# Side-chain swaps in a minibinder against a Halomonas outer membrane protein

How does a small helical protein hold on to a surface of strands and loops where greasy side chains lie among acidic ones? It has to cover the nonpolar patches while leaving nearby polar groups with partners or with water. The target here is a Halomonas protein annotated as "outer membrane insertion C-terminal signal", possibly one domain of it, and the binder has 63 residues.

Target sequence: MKLKVSALVLATLVSSPALAGDAGTSYAGLQYAQASYEETVYGYDIEGDPSVLVGRLGHYLTDNFSFEGRVGLGLSDDEVTVNGYDTDVTVEVDHLFGAYAVGHLPVTDVVSIYALAGFTQGEATAKADGMSATDDDSGFSYGVGGEVNFFSRQFSGTLEYMSYLDKSSYEVSAISAGVNYQF

Starting binder: QPSYIALIAIFKYLKDQGDPEMLEKFKKWLEENYKDPDKDFKYYGMTPKELIEKVQKAIDELQ

Modelled complex:
């Protein structure tokens, strides 16, 4: 056992892909996303930080490339600030969904990094003093993240930065942590 | 085009500052940027016309 451990580990590292998946496999995941909404309008800076629960479902087309769908639902609202002044206006993400191409790059046998790009449709609602308004929009999205396998290569944890919508006057981005299961 | 979320936030900020001159300028900006209140806002819950009316009501209450 002891004498063969180094050779087995080395052969495994050389012969095993350090990637999160093989072509033809799928994965499902769940992320907690701490979103950041920022907009500049009429000379005012508007900010809000609602949270979102995001489901992921992806399929590896190659060993390094997957196509992924996402669905998000709002978890918590946040008070909106205007030029740093706290207002009693709250913002909540109602839902989001999108589709993305994901490139995966191994760093070690259990760690990989990834980048993604695609499109997102999202909807959010603001409320204050009996006023309510809902906005929706869609657009180009991009992000980067890291992924670490644990227990086995089927399970991984993720940490991600995502720009879901980046328009001329506003941006919705998130820092997200989650787990994936490959099957 | 600005989100309705941002417009409501700006209105609440200006109303909380209690400055009718700034509210009047904001109203004028809204009127210039939203010439046709018949835009479909079914999903937004509030139209530009309704927001402008609330801004005017806030101006009236400060005078």
């Amino acid at each position: 056992m002891k004498l063969k451990v180094s050779a087995l580990v080395l052969a495994t590292l050389v012969s095993s892909p350090a990637l999160a998946g093989d072509a033809g496999t799928s994965y499902a995941g769940l992320q907690y996303a701490q979103a950041s909404y920022e907009e500049t309008v009429y000379g005012y800076d508007i900010e809000g930080d609602p949270s979102v629960l995001v489901g992921r479902l992806g399929h590896y087309l190659t060993d390094n490339f997957s196509f992924e769908g996402r669905v998000g639902l709002g978890l918590s609202d946040d008070e909106v600030t205007v030029n740093g002044y706290d207002t009693d206006v709250t913002v909540e993400v109602d839902h989001l969904f999108g589709a993305y191409a994901v490139g995966h790059l191994p760093v070690t046998d259990v760690v990989s990094i990834y980048a993604l790009a695609g499109f997102t449709q999202g909807e959010a609602t603001a409320k204050a003093d009996g006023m309510s308004a809902t906005d929706d929009d869609s657009g180009f999205s991009y992000g980067v993240g890291g992924e670490v396998n644990f227990f086995s290569r089927q399970f991984s944890g993720t940490l991600e930065y995502m720009s879901y919508l980046d328009k001329s006057s506003y941006e919705v981005s998130a820092i997200s942590a989650g787990v994936n299961y490959q099957f | 085009q600005p989100s309705y979320i941002a417009l409501i936030a700006i209105f609440k900020y200006l109303k909380d500052q209690g400055d009718p001159e700034m509210l009047e300028k904001f109203k004028k900006w809204l009127e210039e940027n939203y010439k046709d209140p018949d835009k479909d806002f079914k999903y937004y819950g509030m139209t530009p016309k309704e927001l402008i009316e609330k801004v005017q009501k806030a101006i009236d209450e400060l005078q």

All structures are computer models, and all binding effects are predictions drawn from them, not measurements. Each step is made on, and compared with, the best design so far.

## Step 1: Phe11Leu/Leu14Asn/Phe26Ser

These swaps reduce predicted binding. Binder position 11 in helix 1 lets go of target Met131, and position 26 in helix 2 leaves target Tyr42. The new Asn14 hydrogen-bonds to target Tyr44, which probably does not repay the lost aromatic packing.

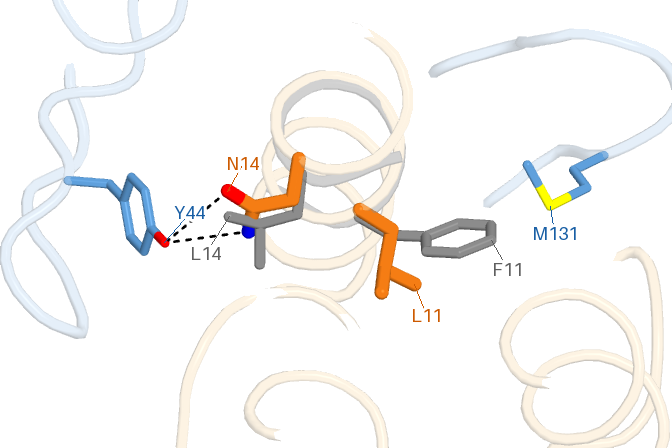
Leu14Asn and Phe11Leu near target Tyr44 and Met131, with old side chains gray, new ones orange and target residues blue. Throughout, dashed lines are the polar contacts of just the one model drawn; the text counts only contacts that most of the models share.

## Step 2: Ala6Gly/Phe11Leu/Lys12Thr

This combination ranks worse. Gly6 only grazes the surface where alanine met target Glu39, Val41 and Ile46, and Leu11 hardly reaches target Met131. Thr12 keeps target Val89 but loses lysine's salt bridges to Asp88 and Asp129. Every side chain shrinks, so thinner packing is a plausible cause.

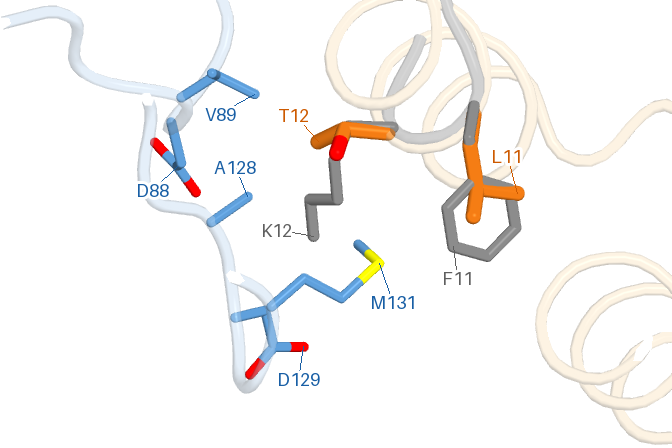
Lys12Thr and Phe11Leu with target Asp88, Val89, Ala128, Asp129 and Met131.

## Step 3: Ile10Ser

Serine at position 10 is computed to be unfavorable. The binder's isoleucine lies against target Val41, Tyr42, Tyr44 and Ile46, whereas serine reaches only Tyr44. This patch appears to need a sizeable nonpolar side chain.

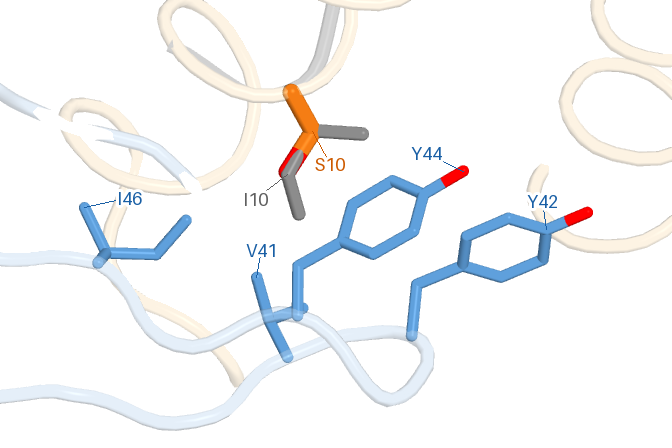
Ile10Ser with target Val41, Tyr42, Tyr44 and Ile46.

## Step 4: Tyr13Phe

Predicted binding is essentially unchanged by Tyr13Phe. Either ring in helix 1 rests on target Tyr44, Val82 and Tyr85, so the hydroxyl seems dispensable. The starting design stays in place.

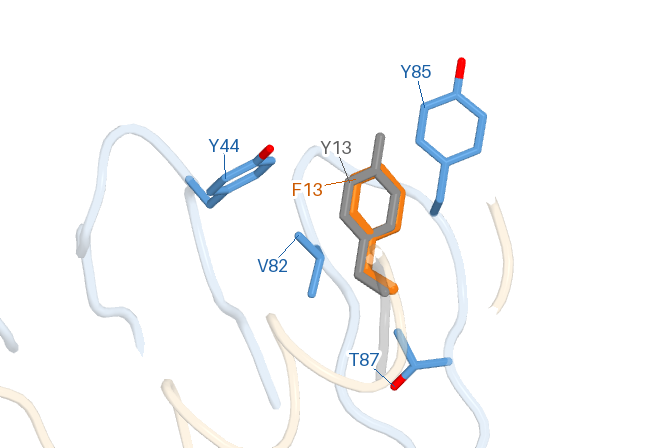
Tyr13Phe with target Tyr44, Val82, Tyr85 and Thr87.

## Step 5: Ser3His/Ala6Leu/Asp16Val

The variant ranks worse. Binder Ser3, just before helix 1, hydrogen-bonds to target Tyr37 and Glu39; histidine bonds to Asp135 instead. Leu6 retains only target Ile46, and Val16 removes a negative charge near target Asp88. The binder shifts, and its Ile5 leaves target Tyr37 and Ala124, perhaps because larger residues crowd the start of the helix.

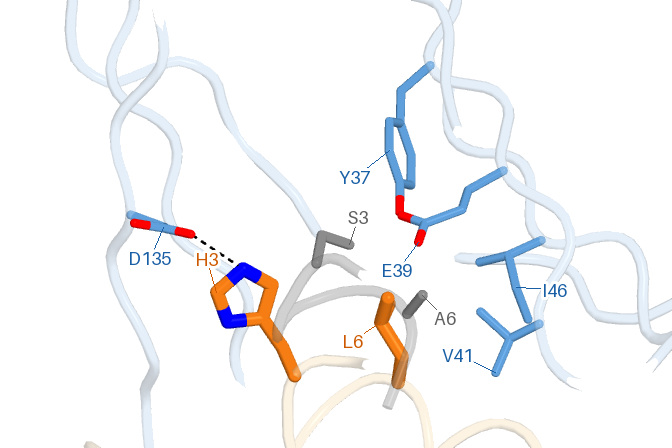
Ala6Leu and Ser3His with target Tyr37, Glu39, Val41, Ile46 and Asp135.

## Step 6: Met46Asn

Met46Asn ranks about the same and is not kept. This binder loop position gives up its packing on target Met131 and merely brushes Ser132, suggesting that the methionine contact matters little.

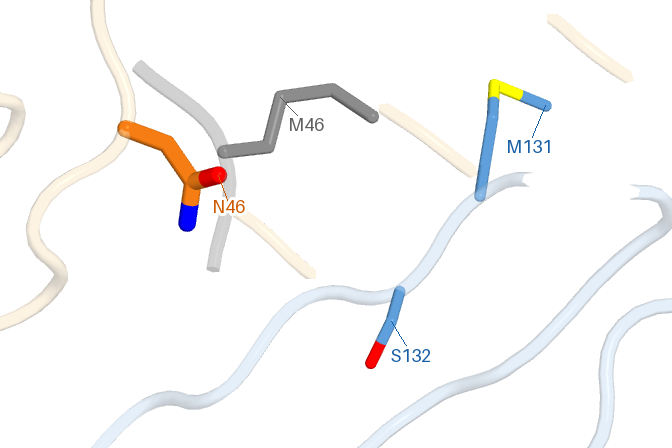
Met46Asn with target Met131 and Ser132.

## Step 7: Tyr4Gln

Glutamine at position 4 improves predicted binding, giving a new best design so far. Like tyrosine, it sits on target Ala133 and bonds through its backbone to Asp135. Its side-chain amide adds hydrogen bonds to target Asp135 and the backbone of Thr134. A flexible donor and acceptor probably suits this polar stretch of strand better than a rigid ring.

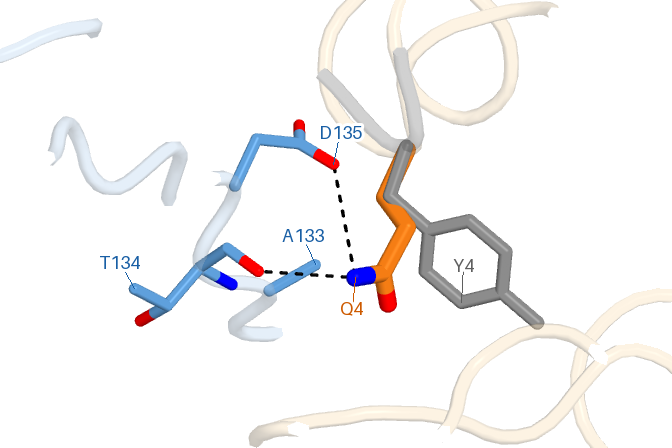
Tyr4Gln with target Ala133, Thr134 and Asp135.

## Step 8: Lys12Phe

Lys12Phe leaves predicted binding about level. The ring forfeits the salt bridges to target Asp88 and Asp129 but still covers Val89, Ala128 and Met131. Either those charge pairs add little, or aromatic packing offsets their loss.

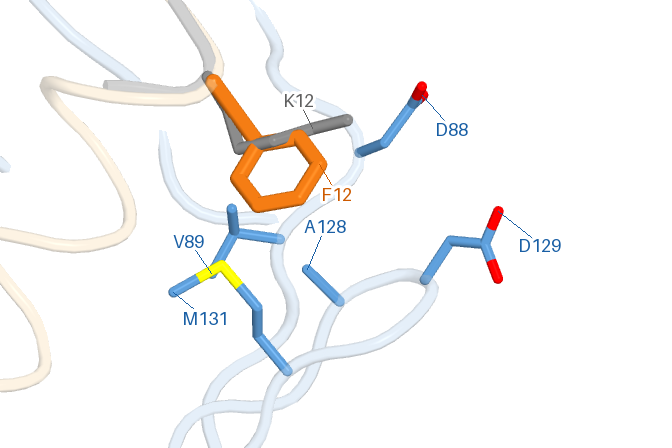
Lys12Phe with target Asp88, Val89, Ala128, Asp129 and Met131.

## Step 9: Ala9Val/Phe26Met/Tyr43Phe

Predicted binding is sharply reduced. Binder Ala9 lightly touches a ring of target residues, and valine presses on Ile46, Val80 and Val89 among them. Met26 loses target Tyr42, while loop position 43 stays on target Asp136. Binder Ser3, Ile5 and Ala6 all shed contacts, so valine may wedge helix 1 outward, though its effect is not isolated.

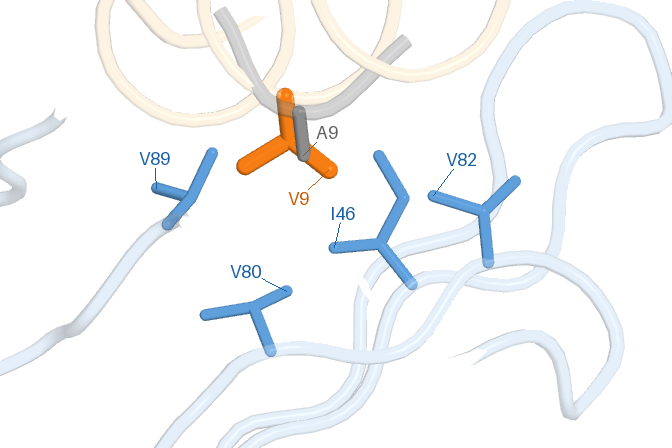
Ala9Val with target Ile46, Val80, Val82 and Val89.

## Step 10: Lys12Tyr

With tyrosine at position 12, the ranking holds steady. It covers target Val89, Ala128 and Met131 and trades lysine's salt bridges for a hydrogen bond to the Asp129 backbone. A positive charge again looks optional, but lysine stays.

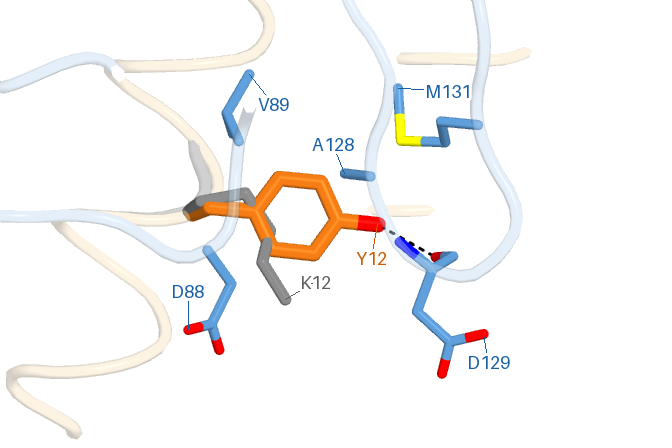
Lys12Tyr with target Asp88, Val89, Ala128, Asp129 and Met131.

## Step 11: Lys54Glu

Lys54Glu makes no appreciable difference to predicted binding. The helix 3 lysine leans on target Met131, while glutamate finds no lasting partner. That contact is probably peripheral.

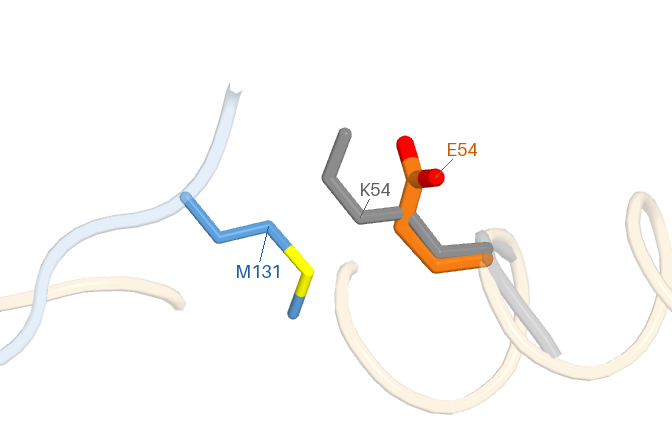
Lys54Glu with target Met131.

## Step 12: Ala6Ser/Lys12Glu/Tyr13Trp

Together these are computed to be unfavorable. Ser6 gains hydrogen bonds to target Tyr37 and Glu39 but loses Val41, and Trp13 exchanges target Tyr85 for Thr87. Glu12 keeps its nonpolar contacts while bringing an acid toward target Asp88 and Asp129. Repulsion is one possible cause.

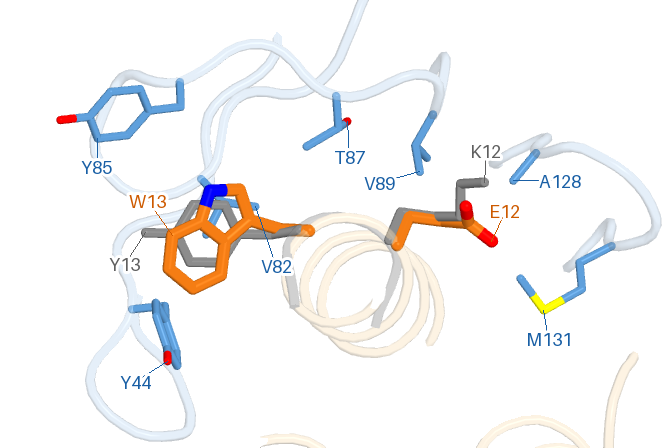
Lys12Glu and Tyr13Trp with target Tyr44, Val82, Tyr85, Thr87, Val89, Ala128 and Met131.

## Step 13: Pro2Leu/Ile10Val/Lys12Glu

This set ranks worse. Leu2 meets target Val41 as proline did, and Glu12 again forfeits the salt bridges. Val10, like serine earlier, reaches only target Tyr44. Either the shorter side chain or the reversed charge could be responsible.

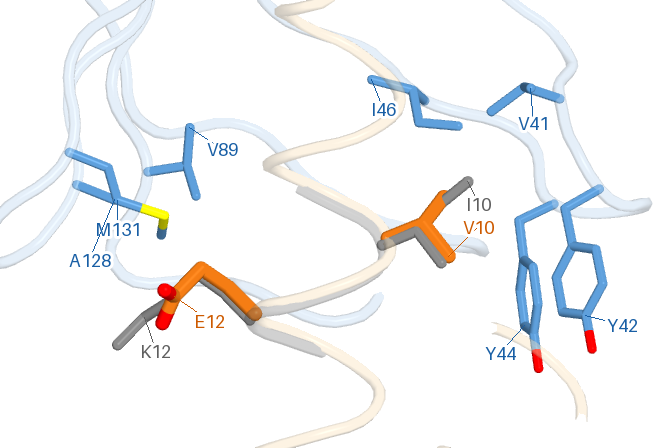
Lys12Glu and Ile10Val with target Val41, Tyr42, Tyr44, Ile46, Val89, Ala128 and Met131.

## Step 14: Ile8Leu/Asp16Asn/Tyr43Gly

Predicted binding is improved, and these swaps join Gln4 in the best design so far. Binder Ile8 packs only against target Val89; leucine, branching farther from the backbone, also reaches Ala126, Lys127, Ala128 and Met131. Asn16 removes a charge near an acidic target loop, Gly43 gives up target Asp136, and binder Lys15 gains a salt bridge to target Asp129. Broader packing is an attractive explanation, but no swap can be credited alone.

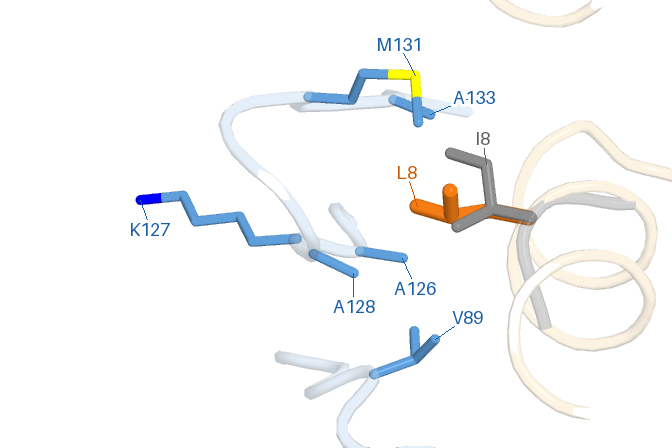
Ile8Leu with target Val89, Ala126, Lys127, Ala128, Met131 and Ala133.

## Step 15: Tyr13Ala

Alanine at position 13 reduces predicted binding. It keeps target Val82 but cannot reach Tyr44 or Tyr85. Since phenylalanine is tolerated, the aromatic ring is probably what counts.

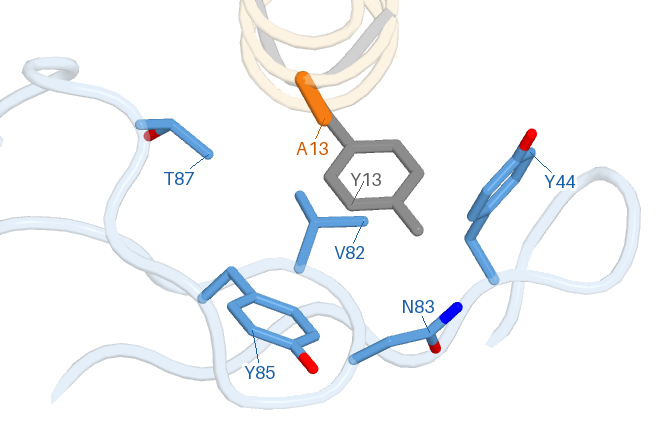
Tyr13Ala with target Tyr44, Val82, Asn83, Tyr85 and Thr87.

## Step 16: Lys12Phe/Lys39Glu/Leu51Phe

The result ranks worse. Phe12 loses the salt bridge to target Asp129, loop position 39 stays clear of the target, and position 51 in helix 3 remains on target Met131. Binder Leu8 slips off target Lys127 and Ala128. Phe12 was neutral alongside Ile8, so competition with Leu8 is possible, as is an effect of the other swaps.

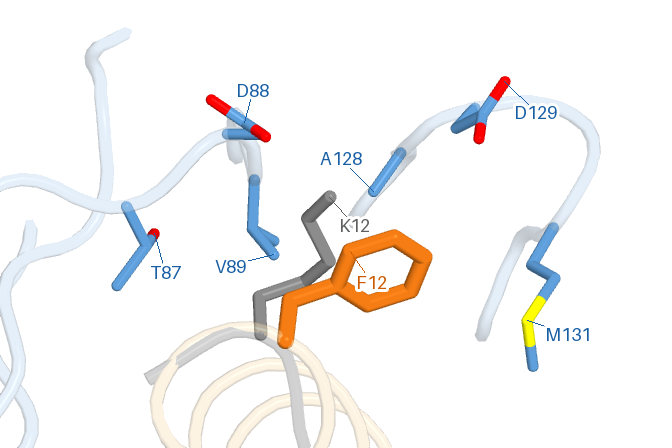
Lys12Phe with target Thr87, Asp88, Val89, Ala128, Asp129 and Met131.

## Step 17: Tyr13Ala/Asp40Tyr/Leu51Phe

This trio is computed to be unfavorable. Ala13 again abandons target Tyr44 and Tyr85, Tyr40 finds no steady partner, and Phe51 stays on target Met131. Binder Gln4 also loses its bond to target Thr134. The missing ring at position 13 could suffice to explain the result.

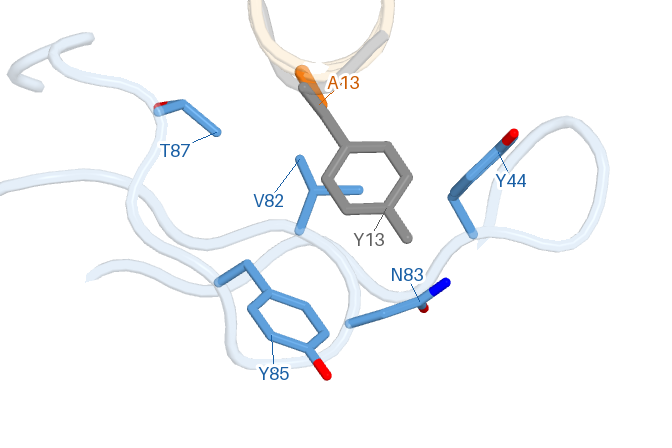
Tyr13Ala with target Tyr44, Val82, Asn83, Tyr85 and Thr87.

## Step 18: Gln4Tyr

Restoring tyrosine at position 4 reduces predicted binding. The backbone bond to target Asp135 survives, but the bond to the Thr134 backbone and the packing on Ala133 go. Glutamine is thus preferred in both backgrounds, plausibly for its amide.

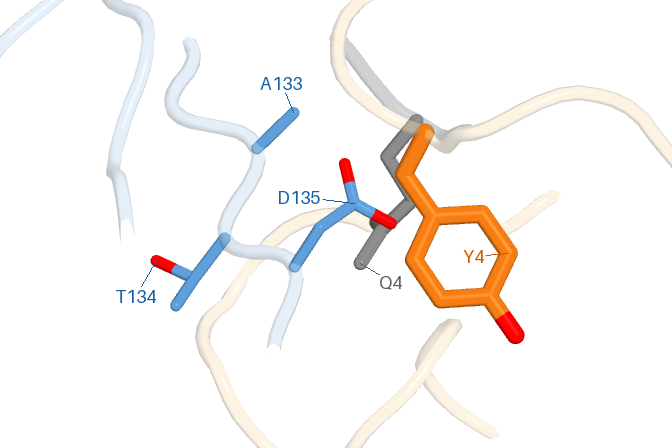
Gln4Tyr with target Ala133, Thr134 and Asp135.

## The resulting design

The best design overall carries Tyr4Gln/Ile8Leu/Asp16Asn/Tyr43Gly. It ranks better than the start, and its interface is predicted with confidence.

Final binder: QPSQIALLAIFKYLKNQGDPEMLEKFKKWLEENYKDPDKDFKGYGMTPKELIEKVQKAIDELQ

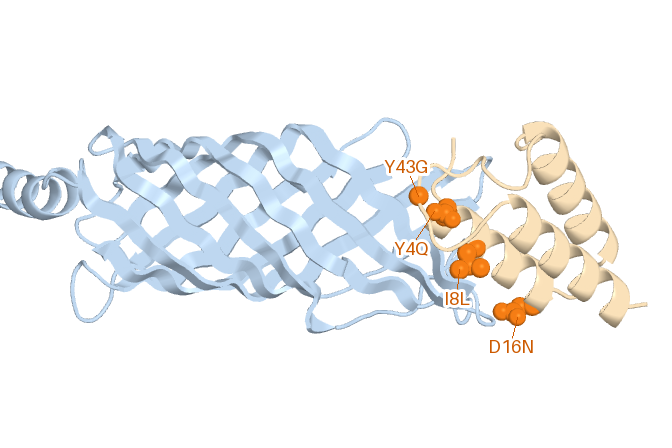
The whole final complex, with the target pale blue, the binder pale orange and side chains that differ from the start as orange spheres.

## What this target wants

The predictions favor an interface carried by helix 1, with polar anchors at its start. Binder Gln4 bonds to target Thr134 and Asp135, and Ser3 to Tyr37 and Glu39. Binder Ile5 covers target Tyr37, Val91, Ala124 and Ala126, though it is never swapped.

Farther along, the models favor isoleucine at binder position 10, against target Val41, Tyr44 and Ile46, and tyrosine or phenylalanine at 13, against Tyr44, Val82 and Tyr85. Leu8, spanning target Val89 and the Ala126 to Met131 stretch, is supported only together with Asn16 and Gly43. Position 12 accepts lysine or, alongside Ile8, an aromatic ring, while the side chains at 46 and 54 appear to matter little.

The clearest things to avoid are shrinking binder positions 10 or 13 and placing tyrosine at 4. Combined swaps also argue, less firmly, against replacing the alanines at 6 and 9, removing the rings at 11 and 26, or putting an acid at 12 beside the target's aspartates.